An arginine on one of the target's strands, with a phenylalanine close by on either side, sets a positive charge in otherwise greasy surroundings. The target is UPF0235 protein GX298_08445 from Planctomycetota, possibly one domain of it, and the binder is a nanobody. All structures and effects described here come from computation, and none from experiment.

Target sequence: MSKRADKTADTSEVSPVPFARFTVKVVPGSSRTQCCGVHDGMMRIRLAAPPEKGKANKALIAYLAGLLSVKKNAVRILSGQAAPIKQIVVEGLDDATVTACLDRATS

Starting nanobody: QVQLQESGGGLVQAGGSLRLSCAASGSILSTDIMGWYRQAPGKQRELVAAISSDGNALYANSVKGRFTISRDNAANTVYLQMNSLKPEDTAVYYCNVDRFLDYAINEDYWGQGTQVTVSS

A model of the two together, with the target as the first chain:
């Protein structure tokens, strides 16, 4: 039986990782980029960007970096470069800090 | 669910190299992050390297430039090439699968560990 890992409850035996990791679902937006709340266990981000994937990913990184007050190179798309569901890494922050910032930014 | 088996550990002189392998049995999801952690006596287990199915890798600062993580998705196997080994790299190395479940919630699977000992 595998132990369900809760990062907030089970970090005493493992050094904190040097980054936050979280999942977003990118949805089309027309006027502005915004956090739209958690649905199906993912933060939905409405992304106002050209449809070309390189431009959309760049816009997402810039949005998250500004929201979290980190440099753009601290934000990386770890998985899902070509998909709407993306795993994001933010260096220099912990999961709780990122979660709080994203939840506060939700309209 | 997921079982992990490490191999490739051992005793090596400083400046030497080792290659660790970890084979996963069971279902590995395309969103799973595979990686390596290590634990020296009296210390907490710490991240060494992690890699996504897309091939994007993360490294601890202490190993950048010396260690390389790679992944064979068809074989559900992750590798750690460790070069320019130092006595400070002495630890038990654990294979890890980090499964994203929900927003900011993950589930970890761990191997049994393989000992790496670097002598001066």
């Amino acid at each position: 039986m595998s132990k369900r890992a809760d990062k907030t409850a089970d970090t005493s035996e493992v050094s904190p990782v040097p980054f936050a990791r979280f999942t977003v679902k990118v949805v089309p937006g027309s006027s502005r980029t915004q956090c739209c709340g958690v649905h199906d266990g993912m933060m939905r981000i409405r992304l106002a960007a050209p449809p070309e994937k390189g431009k959309a990913n760049k816009a997402l990184i810039a949005y998250l970096a500004g929201l979290l007050s980190v440099k753009k190179n601290a934000v990386r798309i770890l998985s899902g470069q070509a998909a709407p569901i993306k795993q994001i890494v933010v260096e220099g922050l912990d999961d709780a800090t990122v979660t709080a910032c994203l939840d506060r930014a939700t309209s | 669910q997921v079982q992990l088996q490490e191999s490739g550990g051992g005793l090596v002189q400083a400046g030497g190299s080792l290659r660790l392998s970890c084979a996963a049995s069971g279902s590995i999801l395309s969103t799973d992050i595979m990686g390596w952690y290590r634990q020296a006596p009296g210390k907490q287990r710490e991240l060494v390297a992690a890699i996504s199915s897309d091939g994007n890798a993360l490294y601890a600062n202490s190993v950048k430039g010396r260690f390389t993580i790679s992944r064979d998705n068809a074989a559900n196997t992750v590798y750690l090439q460790m070069n320019s080994l130092k006595p400070e790299d002495t630890a038990v190395y654990y294979c890890n699968v980090d499964r994203f479940l929900d927003y900011a919630i993950n589930e970890d699977y761990w191997g049994q560990g393989t000992q790496v000992t670097v002598s001066s």

Numbering is sequential along each chain, with no antibody scheme. Each mutant is made from and compared with the template, the best design up to that point.

## Serine at 31

What does T31S do in the binder's CDR1? It is predicted to be deleterious. Thr31 rests against the target's Gln87 and hydrogen-bonds to it through the backbone, while the mutant cannot be placed reliably. Serine keeps that backbone, so the missing methyl group may matter for packing or loop shape.

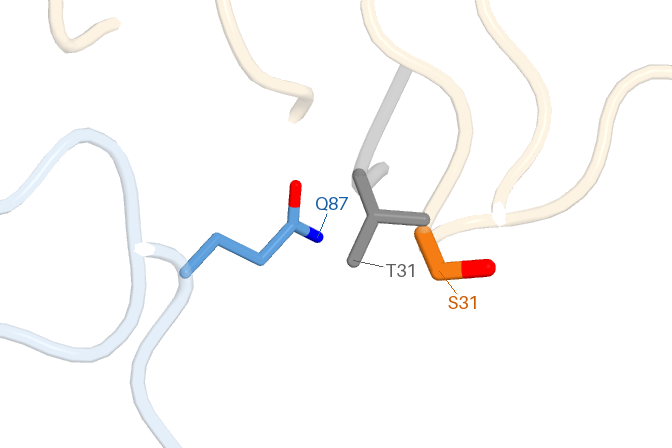
T31S beside target Gln87, with the old side chain in gray, the new one in orange and target residues in blue. Here and below, any dashes link polar atoms that lie close in one sampled model; the discussion ignores those that don't recur across predictions.

## Serine at 58

How does L58S fare in CDR2? It is a far poorer predicted binder. Leu58 lies against a hydrophobic patch formed by the target's Phe19, Leu78 and Val89. With serine no dependable pose emerges, probably because a small polar group leaves the patch uncovered.

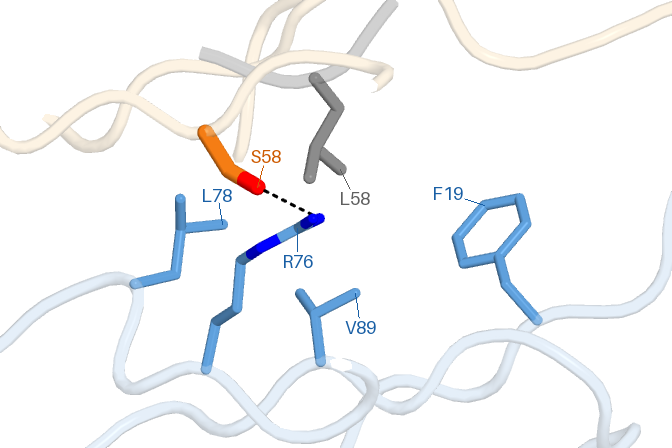
L58S with target Phe19, Arg76, Leu78 and Val89.

## Changes in CDR2 and CDR3

What comes of S52L+I105F+N106D? The mutant ranks much worse, and its placement is uncertain. The binder's Ser52 touches target Leu78 and hydrogen-bonds to its backbone, which a leucine side chain cannot do. Binder Ile105 only grazes the target's Arg4 and Ala5, as Asn106 does Arg21. The blame cannot be assigned to any one substitution.

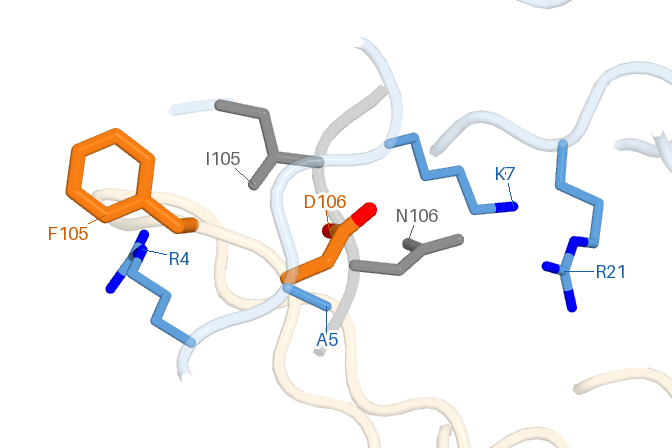
N106D and I105F, laid onto the earlier pose, with target Arg4, Ala5, Lys7 and Arg21.

## Tyrosine at 58

Does L58Y suit the hydrophobic patch? It is predicted to weaken binding greatly. Leucine's contacts with target Phe19, Leu78 and Val89 give way to no trustworthy pose. Since serine also does badly, the spot seems to need a nonpolar group of the right size, and a rigid ring may not fit.

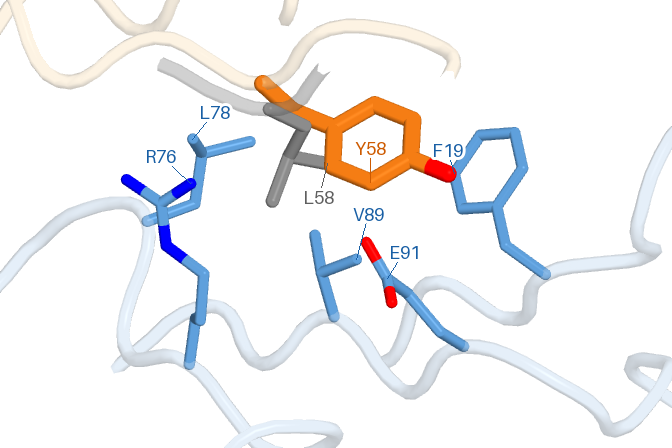
L58Y with target Phe19, Arg76, Leu78, Val89 and Glu91.

## Changes in CDR1 and CDR3

What happens with I33L+Y103F+N106R? This mutant comes out ahead in the prediction and becomes the template. Where Ile33 meets only target Leu78, Leu33 also reaches Phe19 and Arg21. Phe103 stays in the largely hydrophobic site of target Phe22, Val38, Met43 and Leu102 and keeps the backbone hydrogen bond to Gly41, gaining Met42 and losing Thr99. Arg106 lies along target Arg21, hydrogen-bonds to the Phe19 backbone and forms a salt bridge with Asp95.

The pose shifts too: binder Asp98 gains a backbone hydrogen bond to target Arg21, while binder Arg45 loses one to Ser15. The credit belongs to the combination.

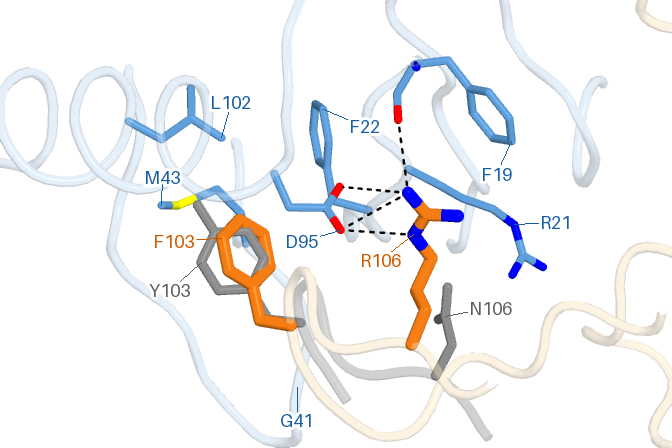
Y103F and N106R with target Phe19, Arg21, Phe22, Gly41, Met43, Asp95 and Leu102.

## Positions 56, 98 and 100

Where does N56Y+D98S+F100L stand? It is predicted to be neutral, so the template stays. Tyr56 gives up asparagine's hydrogen bond to the backbone of target Leu78 but reaches Gln81. Ser98 replaces the salt bridge to target Arg21 with a hydrogen bond and retains the backbone bond. Leu100 touches target Arg21 and Phe22, where Phe100 touches Phe22 and Thr23. Gains and losses may cancel.

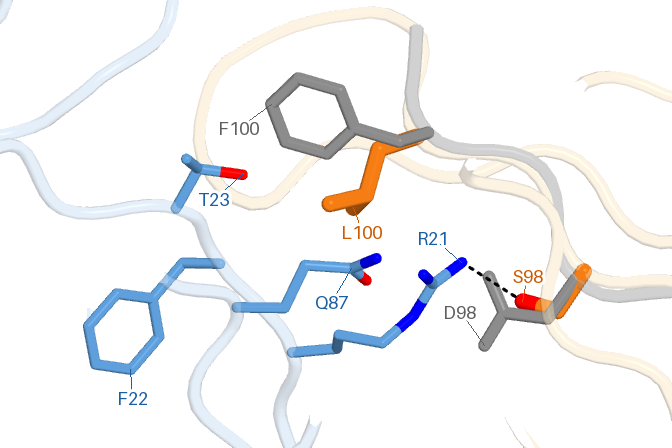
F100L and D98S, with the old binder laid onto the new pose, beside target Arg21, Phe22, Thr23 and Gln87.

## Arginine at 52

What is the effect of S52R? It ranks far worse in the prediction. Arginine still touches target Leu78, but loses the hydrogen bond to its backbone and brings a positive charge near target Arg21. The binder's Asp54 also lets go of Ser79 and Gly80. Repulsion and bulk are both plausible causes.

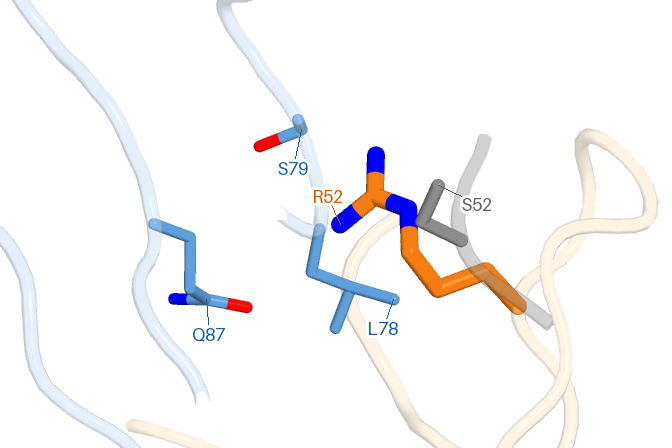
S52R with target Leu78, Ser79 and Gln87.

## Alanine at 52

And what of S52A? It is a poorer predicted binder, though the loss is smaller than with arginine. Alanine keeps contact with target Leu78 but cannot hydrogen-bond to its backbone, and binder Asp54 loses its bond to Gly80. The serine hydroxyl appears to hold CDR2 against this strand.

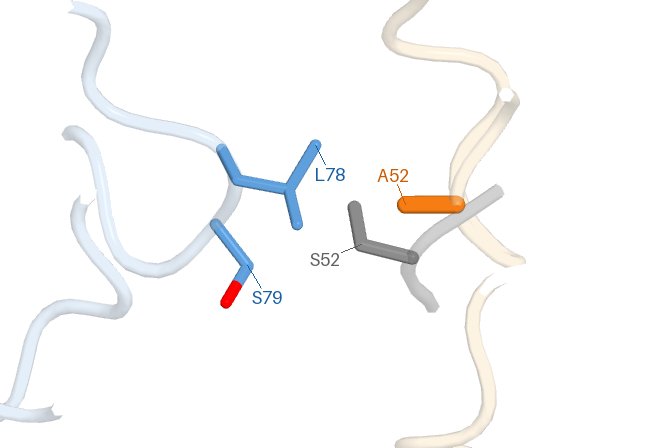
S52A with target Leu78 and Ser79.

## Serine at 32

How does CDR1 respond to D32S? The substitution is predicted to be strongly deleterious. Aspartate and serine both merely brush target Arg21, so the contacts do not explain the result. A longer-range attraction or a role in loop shape is possible.

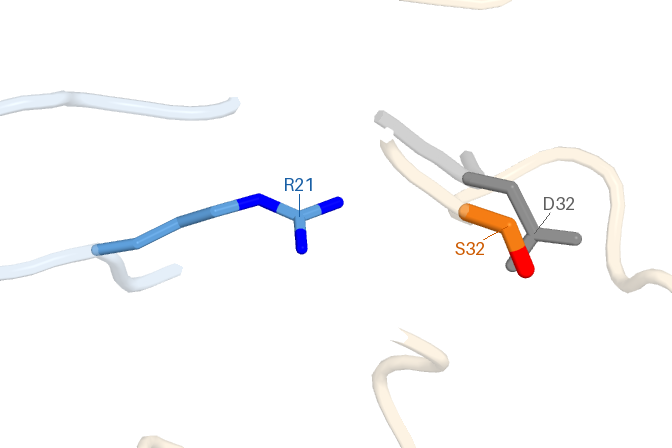
D32S with target Arg21.

## Phenylalanine at 108

What does D108F bring to CDR3? It is predicted to strengthen binding and is carried forward. Asp108 has no lasting contact with the target, whereas Phe108 settles against its Pro16 and Val17. Binder Tyr37, Leu47 and Arg106 also gain contacts with target Val17, Pro18 and Asp95, respectively. The ring probably covers a nonpolar stretch that a carboxylate cannot use.

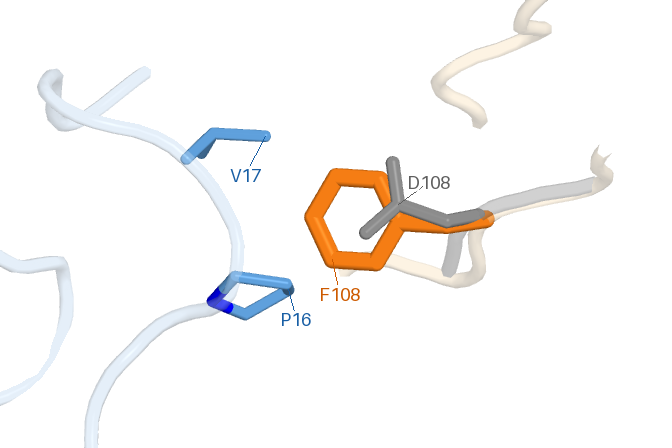
D108F, with the old binder laid onto the new pose, beside target Pro16 and Val17.

## Glutamate at 54

Does the extra methylene of D54E matter? The mutant comes out behind in the prediction. Both acids touch target Ser79 and hydrogen-bond to the Gly80 backbone, so the contacts offer no explanation. The longer chain may simply be harder to hold in place.

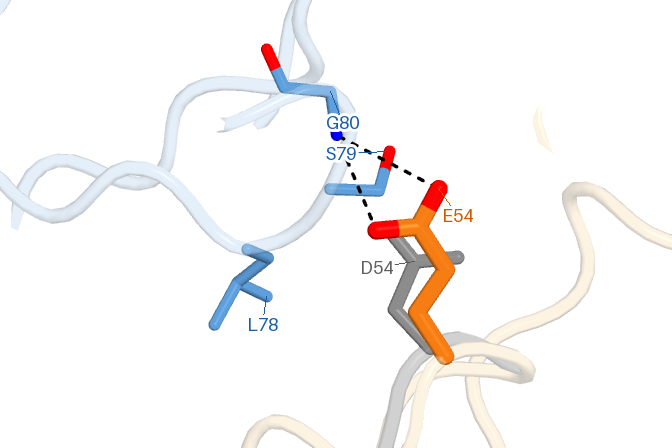
D54E with target Leu78, Ser79 and Gly80.

## Valine at 108

How does F108V compare with the template? It is predicted to weaken binding sharply. Phenylalanine covers target Pro16 and Val17, but valine only skims Val17. Being hydrophobic seems insufficient here without the length to reach the surface.

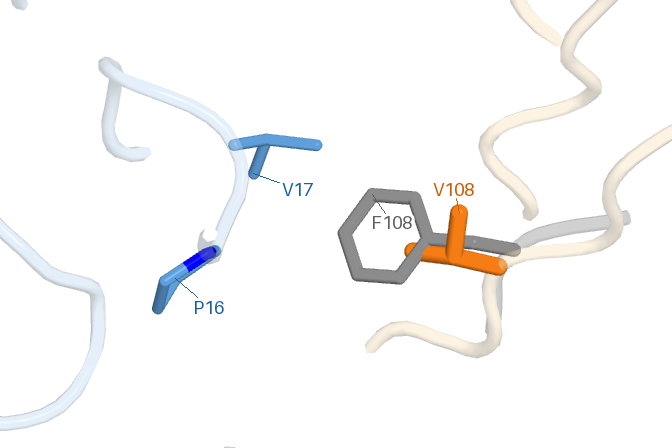
F108V with target Pro16 and Val17.

## Methionine at 58

What does L58M change? The mutant ranks about the same, and leucine stays. Methionine keeps target Phe19 and Val89 while trading Arg76 and Leu78 for Glu91. Set beside serine and tyrosine, this suggests that the patch suits a medium-sized, nonaromatic hydrophobic side chain.

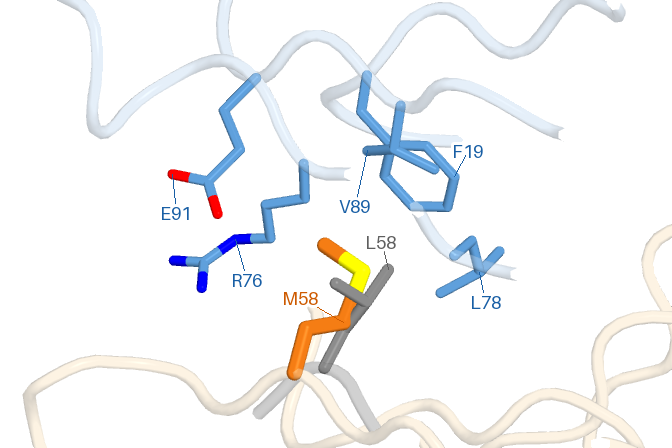
L58M with target Phe19, Arg76, Leu78, Val89 and Glu91.

## Glutamate at 33

How does L33E do next to the target's arginine? It is a much poorer predicted binder, with no credible pose. Leu33 touches target Phe19 and Leu78 as well as Arg21. Burying a charge between those hydrophobic residues likely costs more than pairing with arginine could repay.

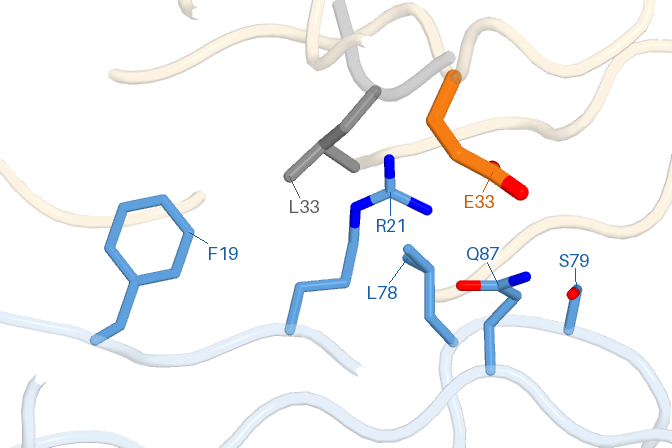
L33E with target Phe19, Arg21, Leu78, Ser79 and Gln87.

## Leucine at 98

What follows from D98L? It falls far behind in the prediction. Asp98 holds target Arg21 by a salt bridge and a backbone hydrogen bond, while leucine makes no stable contact. The pose shifts: binder Thr31 and Leu33 leave Arg21, and the nanobody's N-terminus meets the target's Arg4 and Ala5. As serine is tolerated in a combined mutant, the need may be for a polar partner, not strictly a charged one.

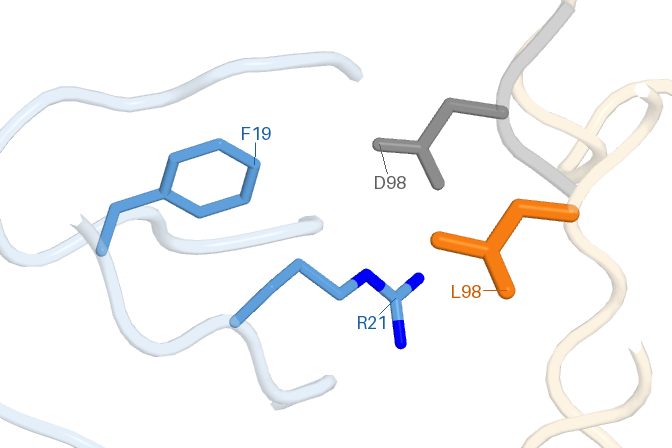
D98L with target Phe19 and Arg21.

## Leucine at 100

What does F100L do by itself? It is predicted to be beneficial and joins the template. Leucine keeps target Arg21 and Phe22 and drops the ring's contact with Gln87. No new contact explains the gain, though the smaller side chain may fit more comfortably. In the earlier neutral combination, the other substitutions may have masked this benefit.

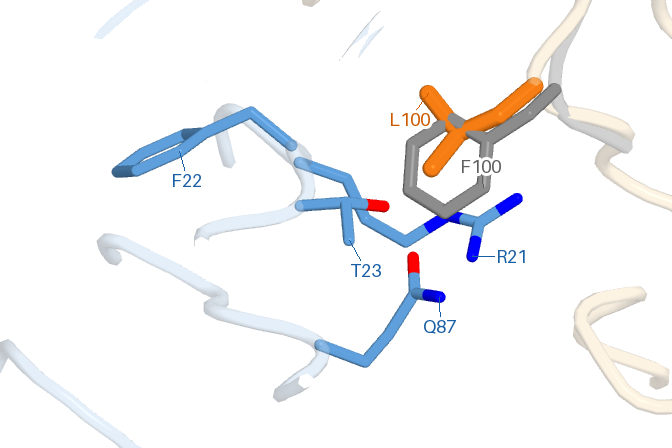
F100L with target Arg21, Phe22, Thr23 and Gln87.

## Valine at 106

How does R106V turn out? It ranks worse, so arginine is retained. Despite lying near the like charge of target Arg21, Arg106 forms a salt bridge with Asp95 and a hydrogen bond to the Phe19 backbone. Valine loses both and touches target Arg4 instead, and binder Phe108 slips off Val17. New framework contacts with target Ser12, Glu13 and Val14 apparently do not compensate.

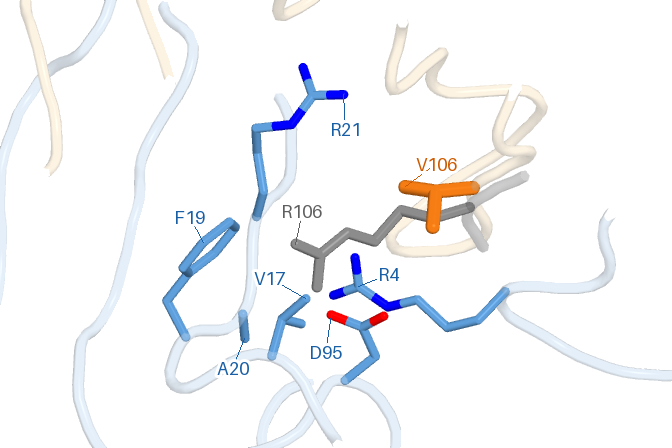
R106V with target Arg4, Val17, Phe19, Ala20, Arg21 and Asp95.

## The resulting design

The best design carries I33L+F100L+Y103F+N106R+D108F. It is a far better predicted binder than the starting nanobody, and its interface is modelled with confidence.

Final sequence: QVQLQESGGGLVQAGGSLRLSCAASGSILSTDLMGWYRQAPGKQRELVAAISSDGNALYANSVKGRFTISRDNAANTVYLQMNSLKPEDTAVYYCNVDRLLDFAIREFYWGQGTQVTVSS

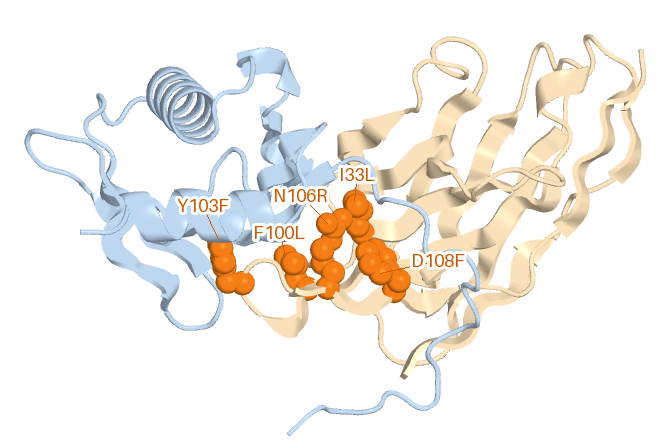
The final complex, with the target in pale blue, the binder in pale orange and the side chains that differ from the start as orange spheres.

## What this target wants

The predictions favor surrounding the target's Arg21 with a polar partner at binder position 98, aspartate in the best design, and leucines at 33 and 100. They also favor keeping Thr31, whose backbone bonds to Arg21 in the final model, and Asp32.

In CDR2 they favor Ser52 and Asp54, which bond to the target backbone at Leu78 and Gly80, and leucine or methionine at 58 over target Phe19 and Val89. In CDR3, Phe103 occupies the site around target Phe22 and Met43, although its own contribution is never isolated. Arginine is preferred at 106, reaching target Asp95, and a large hydrophobic ring at 108, against target Val17.

The predictions disfavor a negative charge at binder position 33, bulk or loss of the hydroxyl at 52, a longer acid at 54, serine or tyrosine at 58, leucine at 98, and a short side chain such as valine at 106 or 108.